# An antibody Fv against an ArsR family regulator

An aspartate at the end of a helix stands out in this site, held by a lysine, a serine and a stretch of antibody backbone. It belongs to the target, an ArsR family transcriptional regulator from Pseudomonadota. All structures and outcomes here come from computation, not experiment.

Target sequence: MDGVLQYLRSHGQGFDTEIAAAIGMPIEKVRRQLADLSADGDVLVCRSIQFKEGQPVEAMLCRVSGYIPPASPGRKPKR

Starting design: VH: QVQLKESGPGILQPSQTLSLTCSFSGFSPEEKRKRKSWIRQPSGKGLEWLAHILTGDETLYNPSLKSRLKISKDTSNNQVFLKITSVDTADTATYYCVQLSKGYWGQGTSVTVSS VL: DIVLTQSPGSLAVSLGQRATISCRASESLERLGFDNLHWYQQKPGQPPKLLIYRASNRASGIPDRFSGSGSRTDFTLTINPVEADDVATYYCQQSVSSPVTFGAGTKLEIK

Predicted complex (target, then binder):
């Protein structure tokens, strides 16, 4: 089952945990597939800061290459 | 067998635009679309990444040279290109076309910017 | 930018002995449970050749005497035993962020 790339092509982007939940795949298997897809240039993995209970939490946002994400107030500029 | 081969002008003068072509062969249809990169190496020095072009045609550039770089591809003709505008002697190097995920490197093409 | 610091800059090792090359990253190279540090061998006049990917996986056709270890920020390439064909410069490379960066290299010689 190779639903990780299919999911990302349909949604543009998603966190690894969201992908795992949506397609019913164990997170470790999702991460292996994301790492391979990223190495091949099909997917980009970006560190993103989310806030849980007021605390910043690092998360891995994955997107298909060429997808232009909408402007988001939760996305921090990198310097 | 999988091959990447660079071609370029060899020698050019400062202020000119360097145009490089990478021709690749022996790749499956799936592999043809995968990320390609340009990396350069001045003689006796280390390796410097210049650019990626990704499967979705997204481009990424080394920020220290970004305003001077343009990477592009023509997948139907199995080619990837790099342009560097306004060259100077610091751009003298061997230039490599690379598929990093598989460790595929071309033989390199030598470029000298003479004063 | 992620800085990769290799040590030593050069080393001389007797045939049949062990060579150890270190690469230290300015921040963790772990993403998605993998350490994204790669090792290359380069001989004069040749392009770099991939030896080890993701810290510890040998590339196709690379003999068992090359091995990689380490995680996060501290990585090691080990060549054991060293053979005459191993005279080269060795580079580490990270693939976690743009710009992609390489270590400055380690020259291996036979003494």
């Amino acid at each position: 089952m190779d639903g990780v790339l299919q999911y990302l092509r349909s949604h543009g982007q998603g966190f690894d945990t969201e992908i795992a939940a949506a397609i019913g795949m164990p997170i470790e298997k999702v991460r292996r597939q994301l790492a391979d897809l990223s190495a091949d240039g099909d997917v980009l993995v970006c560190r993103s800061i989310q806030f849980k209970e007021g605390q910043p939490v690092e998360a891995m946002l994955c997107r298909v290459s060429g997808y232009i994400p909408p402007a988001s107030p939760g996305r921090k500029p990198k310097r | 067998q999988v091959q990447l081969k660079e071609s370029g002008p060899g020698i050019l003068q400062p202020s000119q635009t360097l145009s490089l072509t990478c021709s690749f062969s022996g790749f499956s249809p799936e592999e043809k679309r995968k990320r390609k990169s340009w990396i350069r190496q001045p003689s006796g020095k280390g390796l410097e990444w210049l650019a990626h072009i990704l499967t979705g045609d997204e481009t990424l550039y080394n920020p220290s040279l970004k305003s001077r770089l343009k990477i592009s591809k023509d997948t139907s003709n199995n080619q990837v290109f790099l342009k560097i505008t306004s060259v100077d002697t610091a751009d003298t190097a061997t230039y490599y076309c690379v598929q990093l995920s598989k460790g595929y490197w071309g033989q390199g093409t030598s470029v000298t910017v003479s004063s | 930018d992620i800085v990769l610091t290799q040590s030593p800059g050069s080393l001389a090792v007797s045939l049949g002995q062990r060579a150890t090359i270190s690469c230290r990253a300015s921040e963790s190279l772990e993403r998605l449970g993998f350490d994204n540090l790669h090792w290359y061998q380069q001989k004069p006049g040749q392009p770099p050749k991939l030896l080890i990917y993701r810290a510890s996986n040998r590339a196709s056709g690379i003999p068992d005497r090359f091995s990689g270890s380490g995680s996060r920020t501290d990585f090691t390439l080990t060549i054991n035993p060293v053979e005459a064909d191993d005279v080269a410069t060795y580079y580490c490379q990270q693939s976690v962020s743009s710009p992609v960066t390489f270590g400055a290299g380690t020259k291996l010689e036979i003494k």

Numbering runs sequentially along each chain. The heavy chain meets that aspartate, target Asp40, and the loops around target Gly41 and Ser65. The light chain covers the helix from target Arg31 to Asp36 and the strands beside it.

## Around target Arg31

The first step changes heavy-chain Arg35 to Ser and Leu54 to Glu, and light-chain Glu27 to Asp and Leu32 to Val. The complex is predicted to be far less stable. No reliable pose emerges, and the starting design stays. Leu32 originally lies against target Leu34, Val45 and Met60, and Leu54 against target Leu44. Lost hydrophobic packing is a plausible cause, but no mutation is isolated.

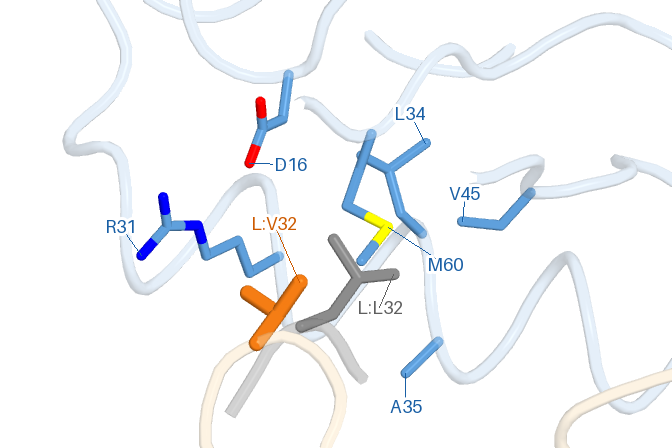
Light-chain Leu32 to Val, overlaid on the earlier pose near target Leu34, Val45 and Met60, with the old side chain gray, the new one orange and target residues blue. Here and below, any dashes link polar atoms that lie close in one sampled model; a bond that most other predictions lack is treated as absent in the text.

Changing light-chain Gly33 to Asp strengthens predicted binding. The glycine in CDR-L1 makes no steady contact, whereas the aspartate forms a salt bridge with target Arg31. Pairing with that positive charge probably explains the gain, and the mutation is carried forward.

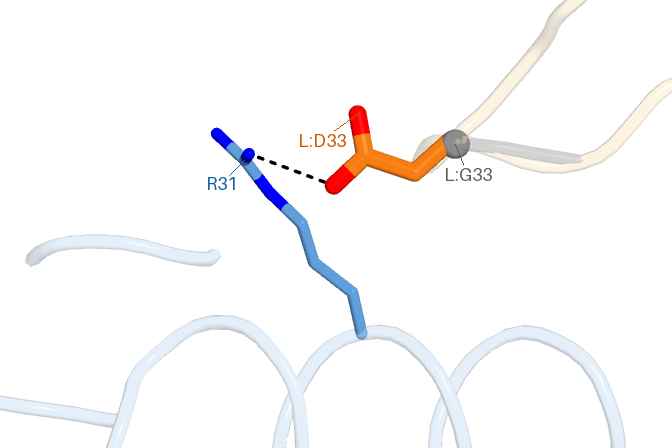
Light-chain Gly33 to Asp, with target Arg31.

## The heavy-chain loops

With heavy-chain Gly56 changed to Asn, the design is expected to be a far inferior binder. The position still hydrogen-bonds to target Ser65, but its CDR-H2 neighbors suffer: Leu54 leaves target Leu44 and Ser65, and Thr55 loses its backbone-to-backbone bond with target Gly41. The loop may need glycine's small size or flexibility, so Gly56 stays.

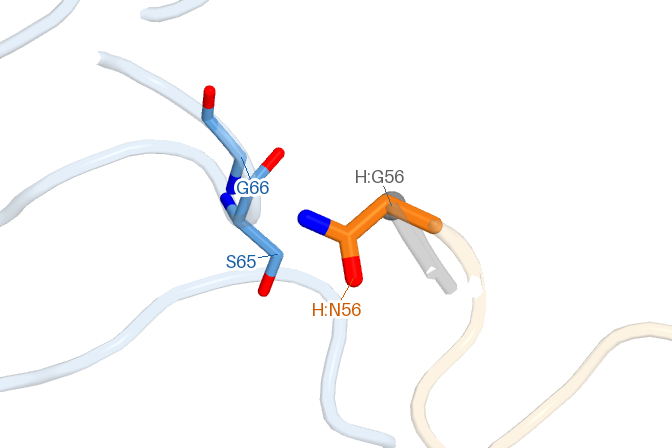
Heavy-chain Gly56 to Asn, with target Ser65 and Gly66.

If heavy-chain Lys34 is changed to Arg, the design is predicted to bind far less strongly. The lysine in CDR-H1 packs and forms a salt bridge with target Asp40, while the variant cannot be placed with confidence. The charge is the same, so the bulkier guanidinium may be at fault. Lysine is kept.

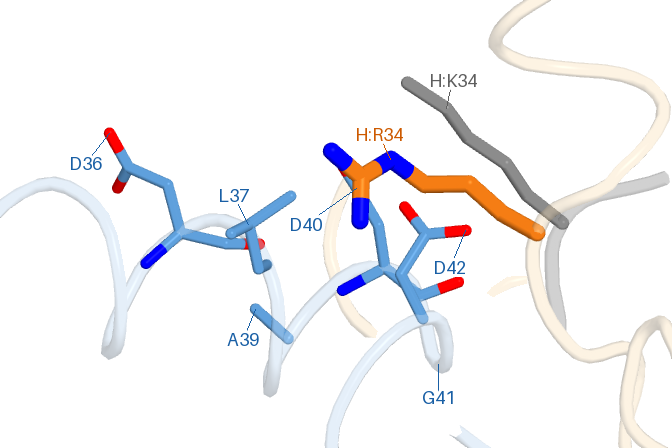
Heavy-chain Lys34 to Arg, overlaid on the earlier pose near target Asp36, Asp40 and Asp42.

The next step changes heavy-chain Arg35 to Met, Gly56 to Leu and Glu58 to Ala, and light-chain Leu32 to Gly. Predicted binding is sharply reduced, with no dependable pose, and the set is dropped. Alanine cannot keep Glu58's salt bridge to target Arg63, and glycine cannot replace Leu32's packing, though the individual costs are unknown.

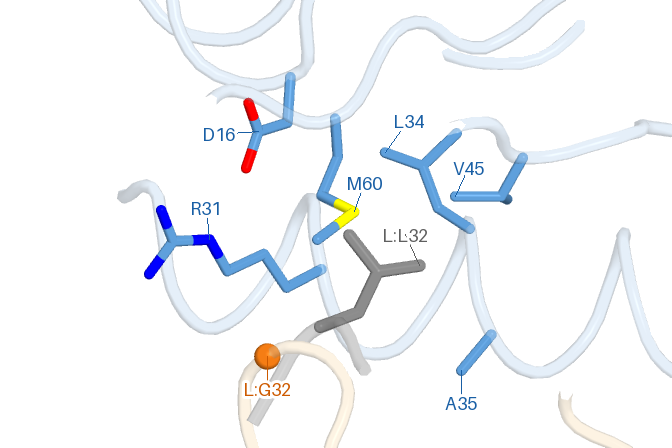
Light-chain Leu32 to Gly, overlaid on the earlier pose near target Leu34, Val45 and Met60.

Modeled on its own, heavy-chain Leu54 to Val appears to impair binding severely. The leucine rests on target Leu44 and Ser65, whereas the variant has no trustworthy pose. Valine is shorter and branches next to the backbone, so it may fail to reach that surface. Leucine remains.

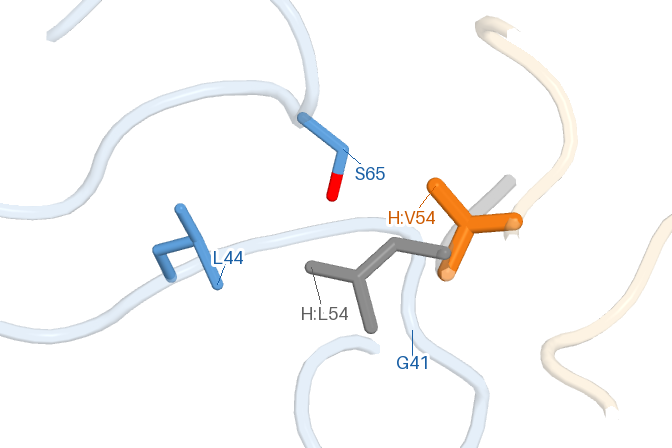
Heavy-chain Leu54 to Val, with target Gly41, Leu44 and Ser65.

Another step changes heavy-chain Lys34 to His, Arg35 to Val and Leu54 to Gln, and light-chain Arg54 to Leu. The computed complex is much less stable and its pose uncertain, so none is kept. The set removes the salt-bridge partners of target Asp40 and Asp36 and puts a polar group where leucine met target Leu44. Any of these could contribute.

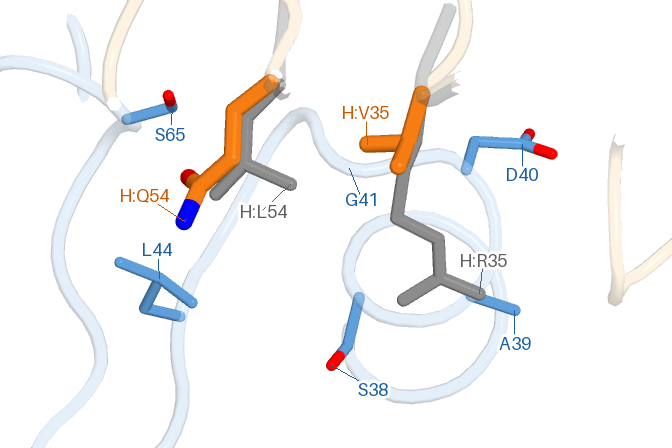
Heavy-chain Arg35 to Val and Leu54 to Gln, overlaid on the earlier pose near target Asp40, Gly41 and Leu44.

## Charged side chains across the site

Changing light-chain Arg31 to Leu strengthens modeled binding. The arginine sits close to target Arg47, a like charge. Leucine keeps the packing on target Arg47 and Met60 and adds Val45. Light-chain Glu30 gains a backbone hydrogen bond to target Arg47, while light-chain Glu27 loses its salt bridge there. Trading repulsion for hydrophobic contact likely helps, and this becomes the best design so far.

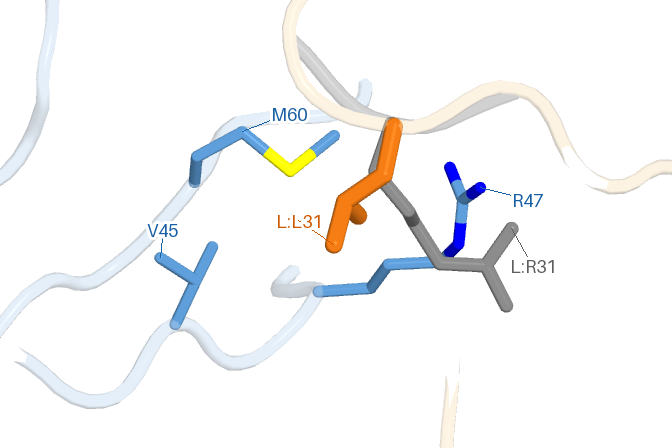
Light-chain Arg31 to Leu, with target Val45, Arg47 and Met60.

With heavy-chain Lys34 to Arg installed on this new background, the design is predicted to be an inferior binder. This time the arginine visibly keeps both the packing and the salt bridge with target Asp40. The contacts do not explain the loss, and lysine again stays.

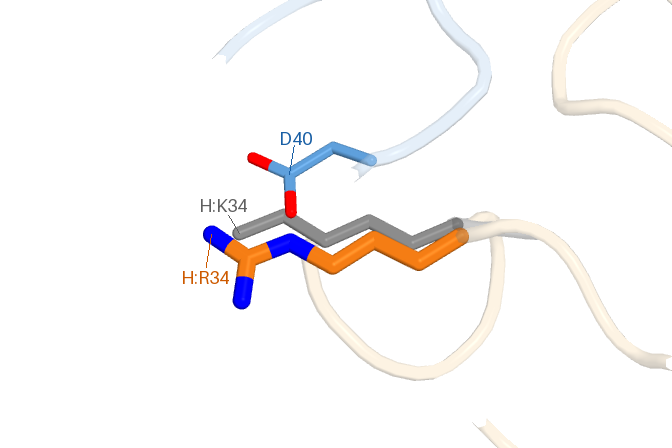
Heavy-chain Lys34 to Arg, with target Asp40.

If the heavy chain takes Arg33 to Asp, Leu54 to Ser and Gly56 to Ala, and the light chain Leu32 to Ile, the design is expected to bind much less strongly. No clear pose is found, and the set is discarded. Arg33 has no steady contact to lose, but the other positions all touch the target. Serine probably cannot replace Leu54's packing, though the effects are not separable.

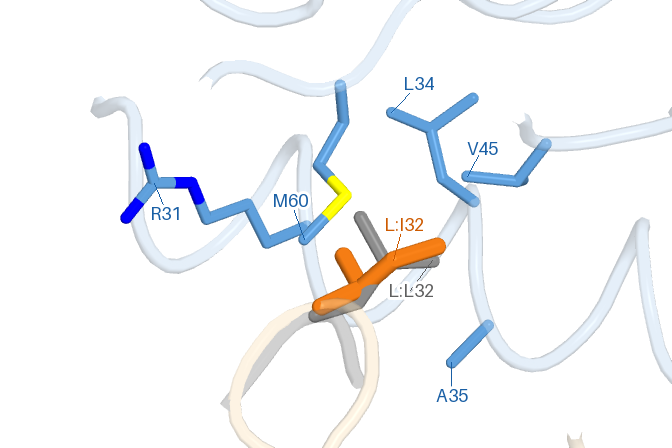
Light-chain Leu32 to Ile, with target Arg31, Leu34, Ala35, Val45 and Met60.

After light-chain Arg54 to Thr, predicted binding is greatly reduced. This CDR-L2 arginine forms a salt bridge with target Asp36, packs on target Ala35 and hydrogen-bonds to its backbone. Threonine makes no lasting contact, and heavy-chain packing on target Gly41 and Asp42 also goes. Length and positive charge both seem useful here, so arginine is retained.

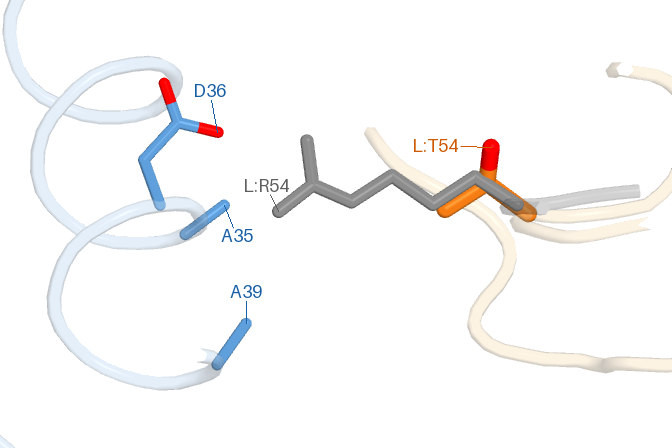
Light-chain Arg54 to Thr, with target Ala35, Asp36 and Ala39.

## CDR-L1 and the turn at target Gly41

The next model combines heavy-chain Arg35 to Met and Thr55 to Ser with light-chain Asn36 to Phe and Pro99 to Leu, and it appears to enhance binding. Met35 gives up hydrogen bonds to the backbone of target Ser38 and Ala39 but keeps the backbone bond to Asp40 and the packing on Gly41. Ser55 preserves threonine's hydrogen bonds to target Gly41 and Asp42. Phe36 adds packing on target Ala35, while position 99 has no steady contact either way. Light-chain Ser28 also gains a backbone bond to target Arg47. No single mutation can be credited, and all are carried forward.

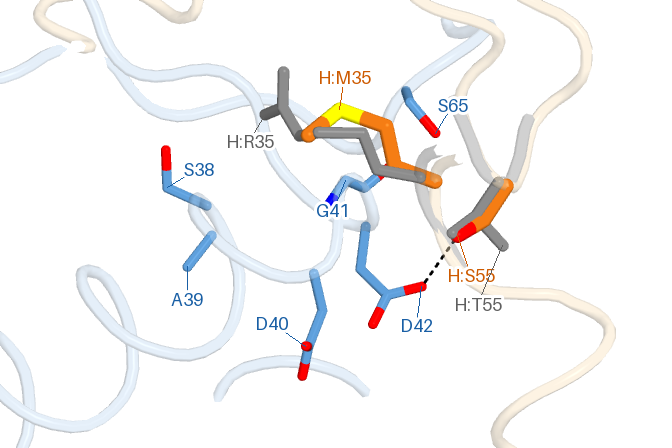
Heavy-chain Thr55 to Ser and Arg35 to Met, with target Ala39, Asp40, Gly41 and Asp42.

Assuming light-chain Glu30 changes to Arg, the complex is predicted to be about as stable as before. Both residues bond to target Arg47 through their own backbone, which may be why reversing the charge matters little. The best design so far keeps Glu30.

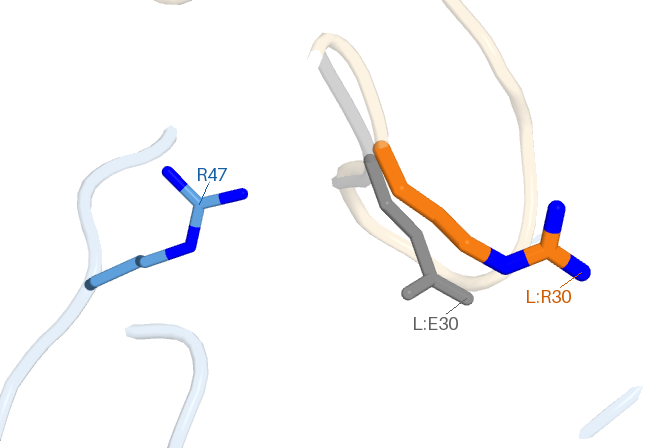
Light-chain Glu30 to Arg, with target Arg47.

Changing heavy-chain Met35 to Tyr, Leu54 to Phe and Gly56 to Val, along with light-chain Arg54 to Ile, greatly weakens predicted binding. The new heavy-chain residues pack on the target, but the hydrogen bonds from positions 35, 55 and 56 disappear. Ile54 also loses the salt bridge to target Asp36. The added bulk seems a poor trade for these polar contacts, and the set is dropped.

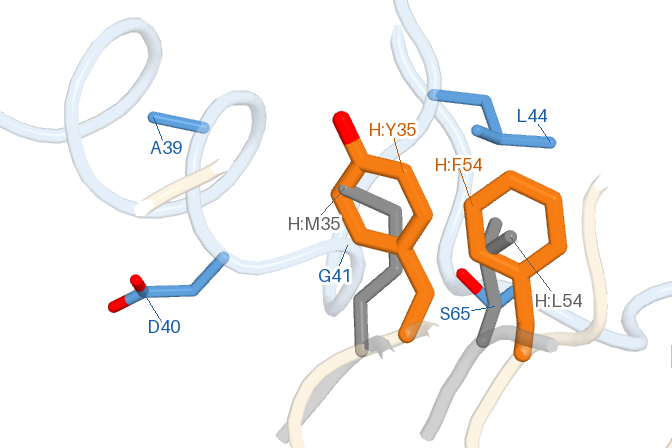
Heavy-chain Leu54 to Phe and Met35 to Tyr, with target Asp40, Gly41, Leu44 and Ser65.

With heavy-chain Lys34 to Tyr and light-chain Ser28 to Gly, Leu29 to Arg and Leu32 to Gly installed, the model gives a far inferior binder. Tyr34 touches target Asp40 without a salt bridge. Gly32 loses leucine's packing, Arg29 finds no steady partner, and CDR-L1 loses its backbone bonds to target Arg47. These losses probably add up, and none of the mutations is kept.

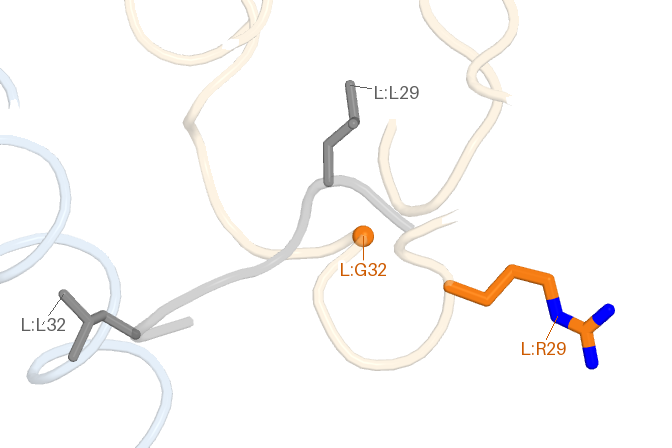
Light-chain Leu32 to Gly and Leu29 to Arg, with the old binder overlaid on the new pose and no target residue close enough to draw.

If light-chain Leu32 is changed to Phe, the design is predicted to bind less strongly. The ring newly reaches target Asp16 and Cys62 but leaves Ala35. Light-chain Ser28 loses its bond to target Arg47, and light-chain Asp33 its packing on target Arg31. The larger side chain may displace the loop, so leucine stays.

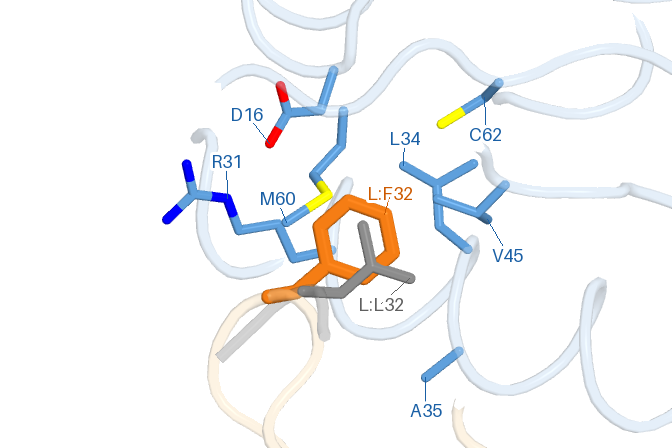
Light-chain Leu32 to Phe, with target Asp16, Leu34, Val45, Met60 and Cys62.

## The whole interface

The best design overall carries heavy-chain Met35 and Ser55 and light-chain Leu31, Asp33, Phe36 and Leu99. It is predicted to bind far better than the start, with a confidently modeled interface.

Final design: VH: QVQLKESGPGILQPSQTLSLTCSFSGFSPEEKRKMKSWIRQPSGKGLEWLAHILSGDETLYNPSLKSRLKISKDTSNNQVFLKITSVDTADTATYYCVQLSKGYWGQGTSVTVSS VL: DIVLTQSPGSLAVSLGQRATISCRASESLELLDFDFLHWYQQKPGQPPKLLIYRASNRASGIPDRFSGSGSRTDFTLTINPVEADDVATYYCQQSVSSLVTFGAGTKLEIK

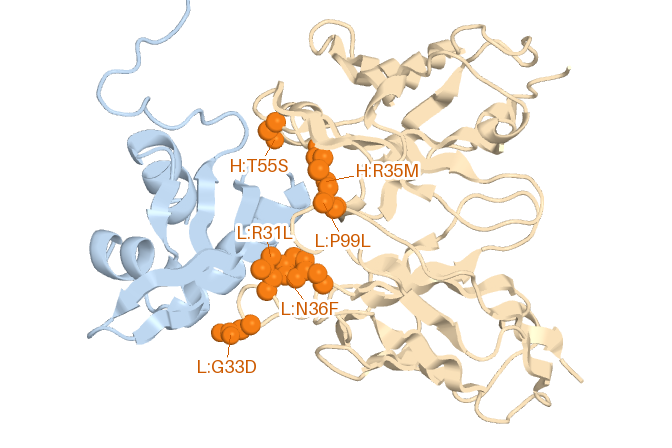
The final complex, with the target pale blue, the binder pale orange and side chains that differ from the start as orange spheres.

The predictions favor complementary charges: heavy-chain Lys34 at target Asp40, light-chain Arg54 at target Asp36, and light-chain Asp33 at target Arg31. Heavy-chain Glu58 also pairs with target Arg63, though it is never varied alone. They favor leucines at light-chain 31 and 32, over target Val45 and Met60, and at heavy-chain 54, against target Leu44. CDR-H2 appears to need glycine at 56 and retains its hydrogen bonds with either serine or threonine at 55. Light-chain 30 tolerates either charge.

The predictions argue against arginine at heavy-chain 34 or light-chain 31, a shorter side chain at position 54 of either chain, an aromatic ring at light-chain 32, and added bulk at heavy-chain 56.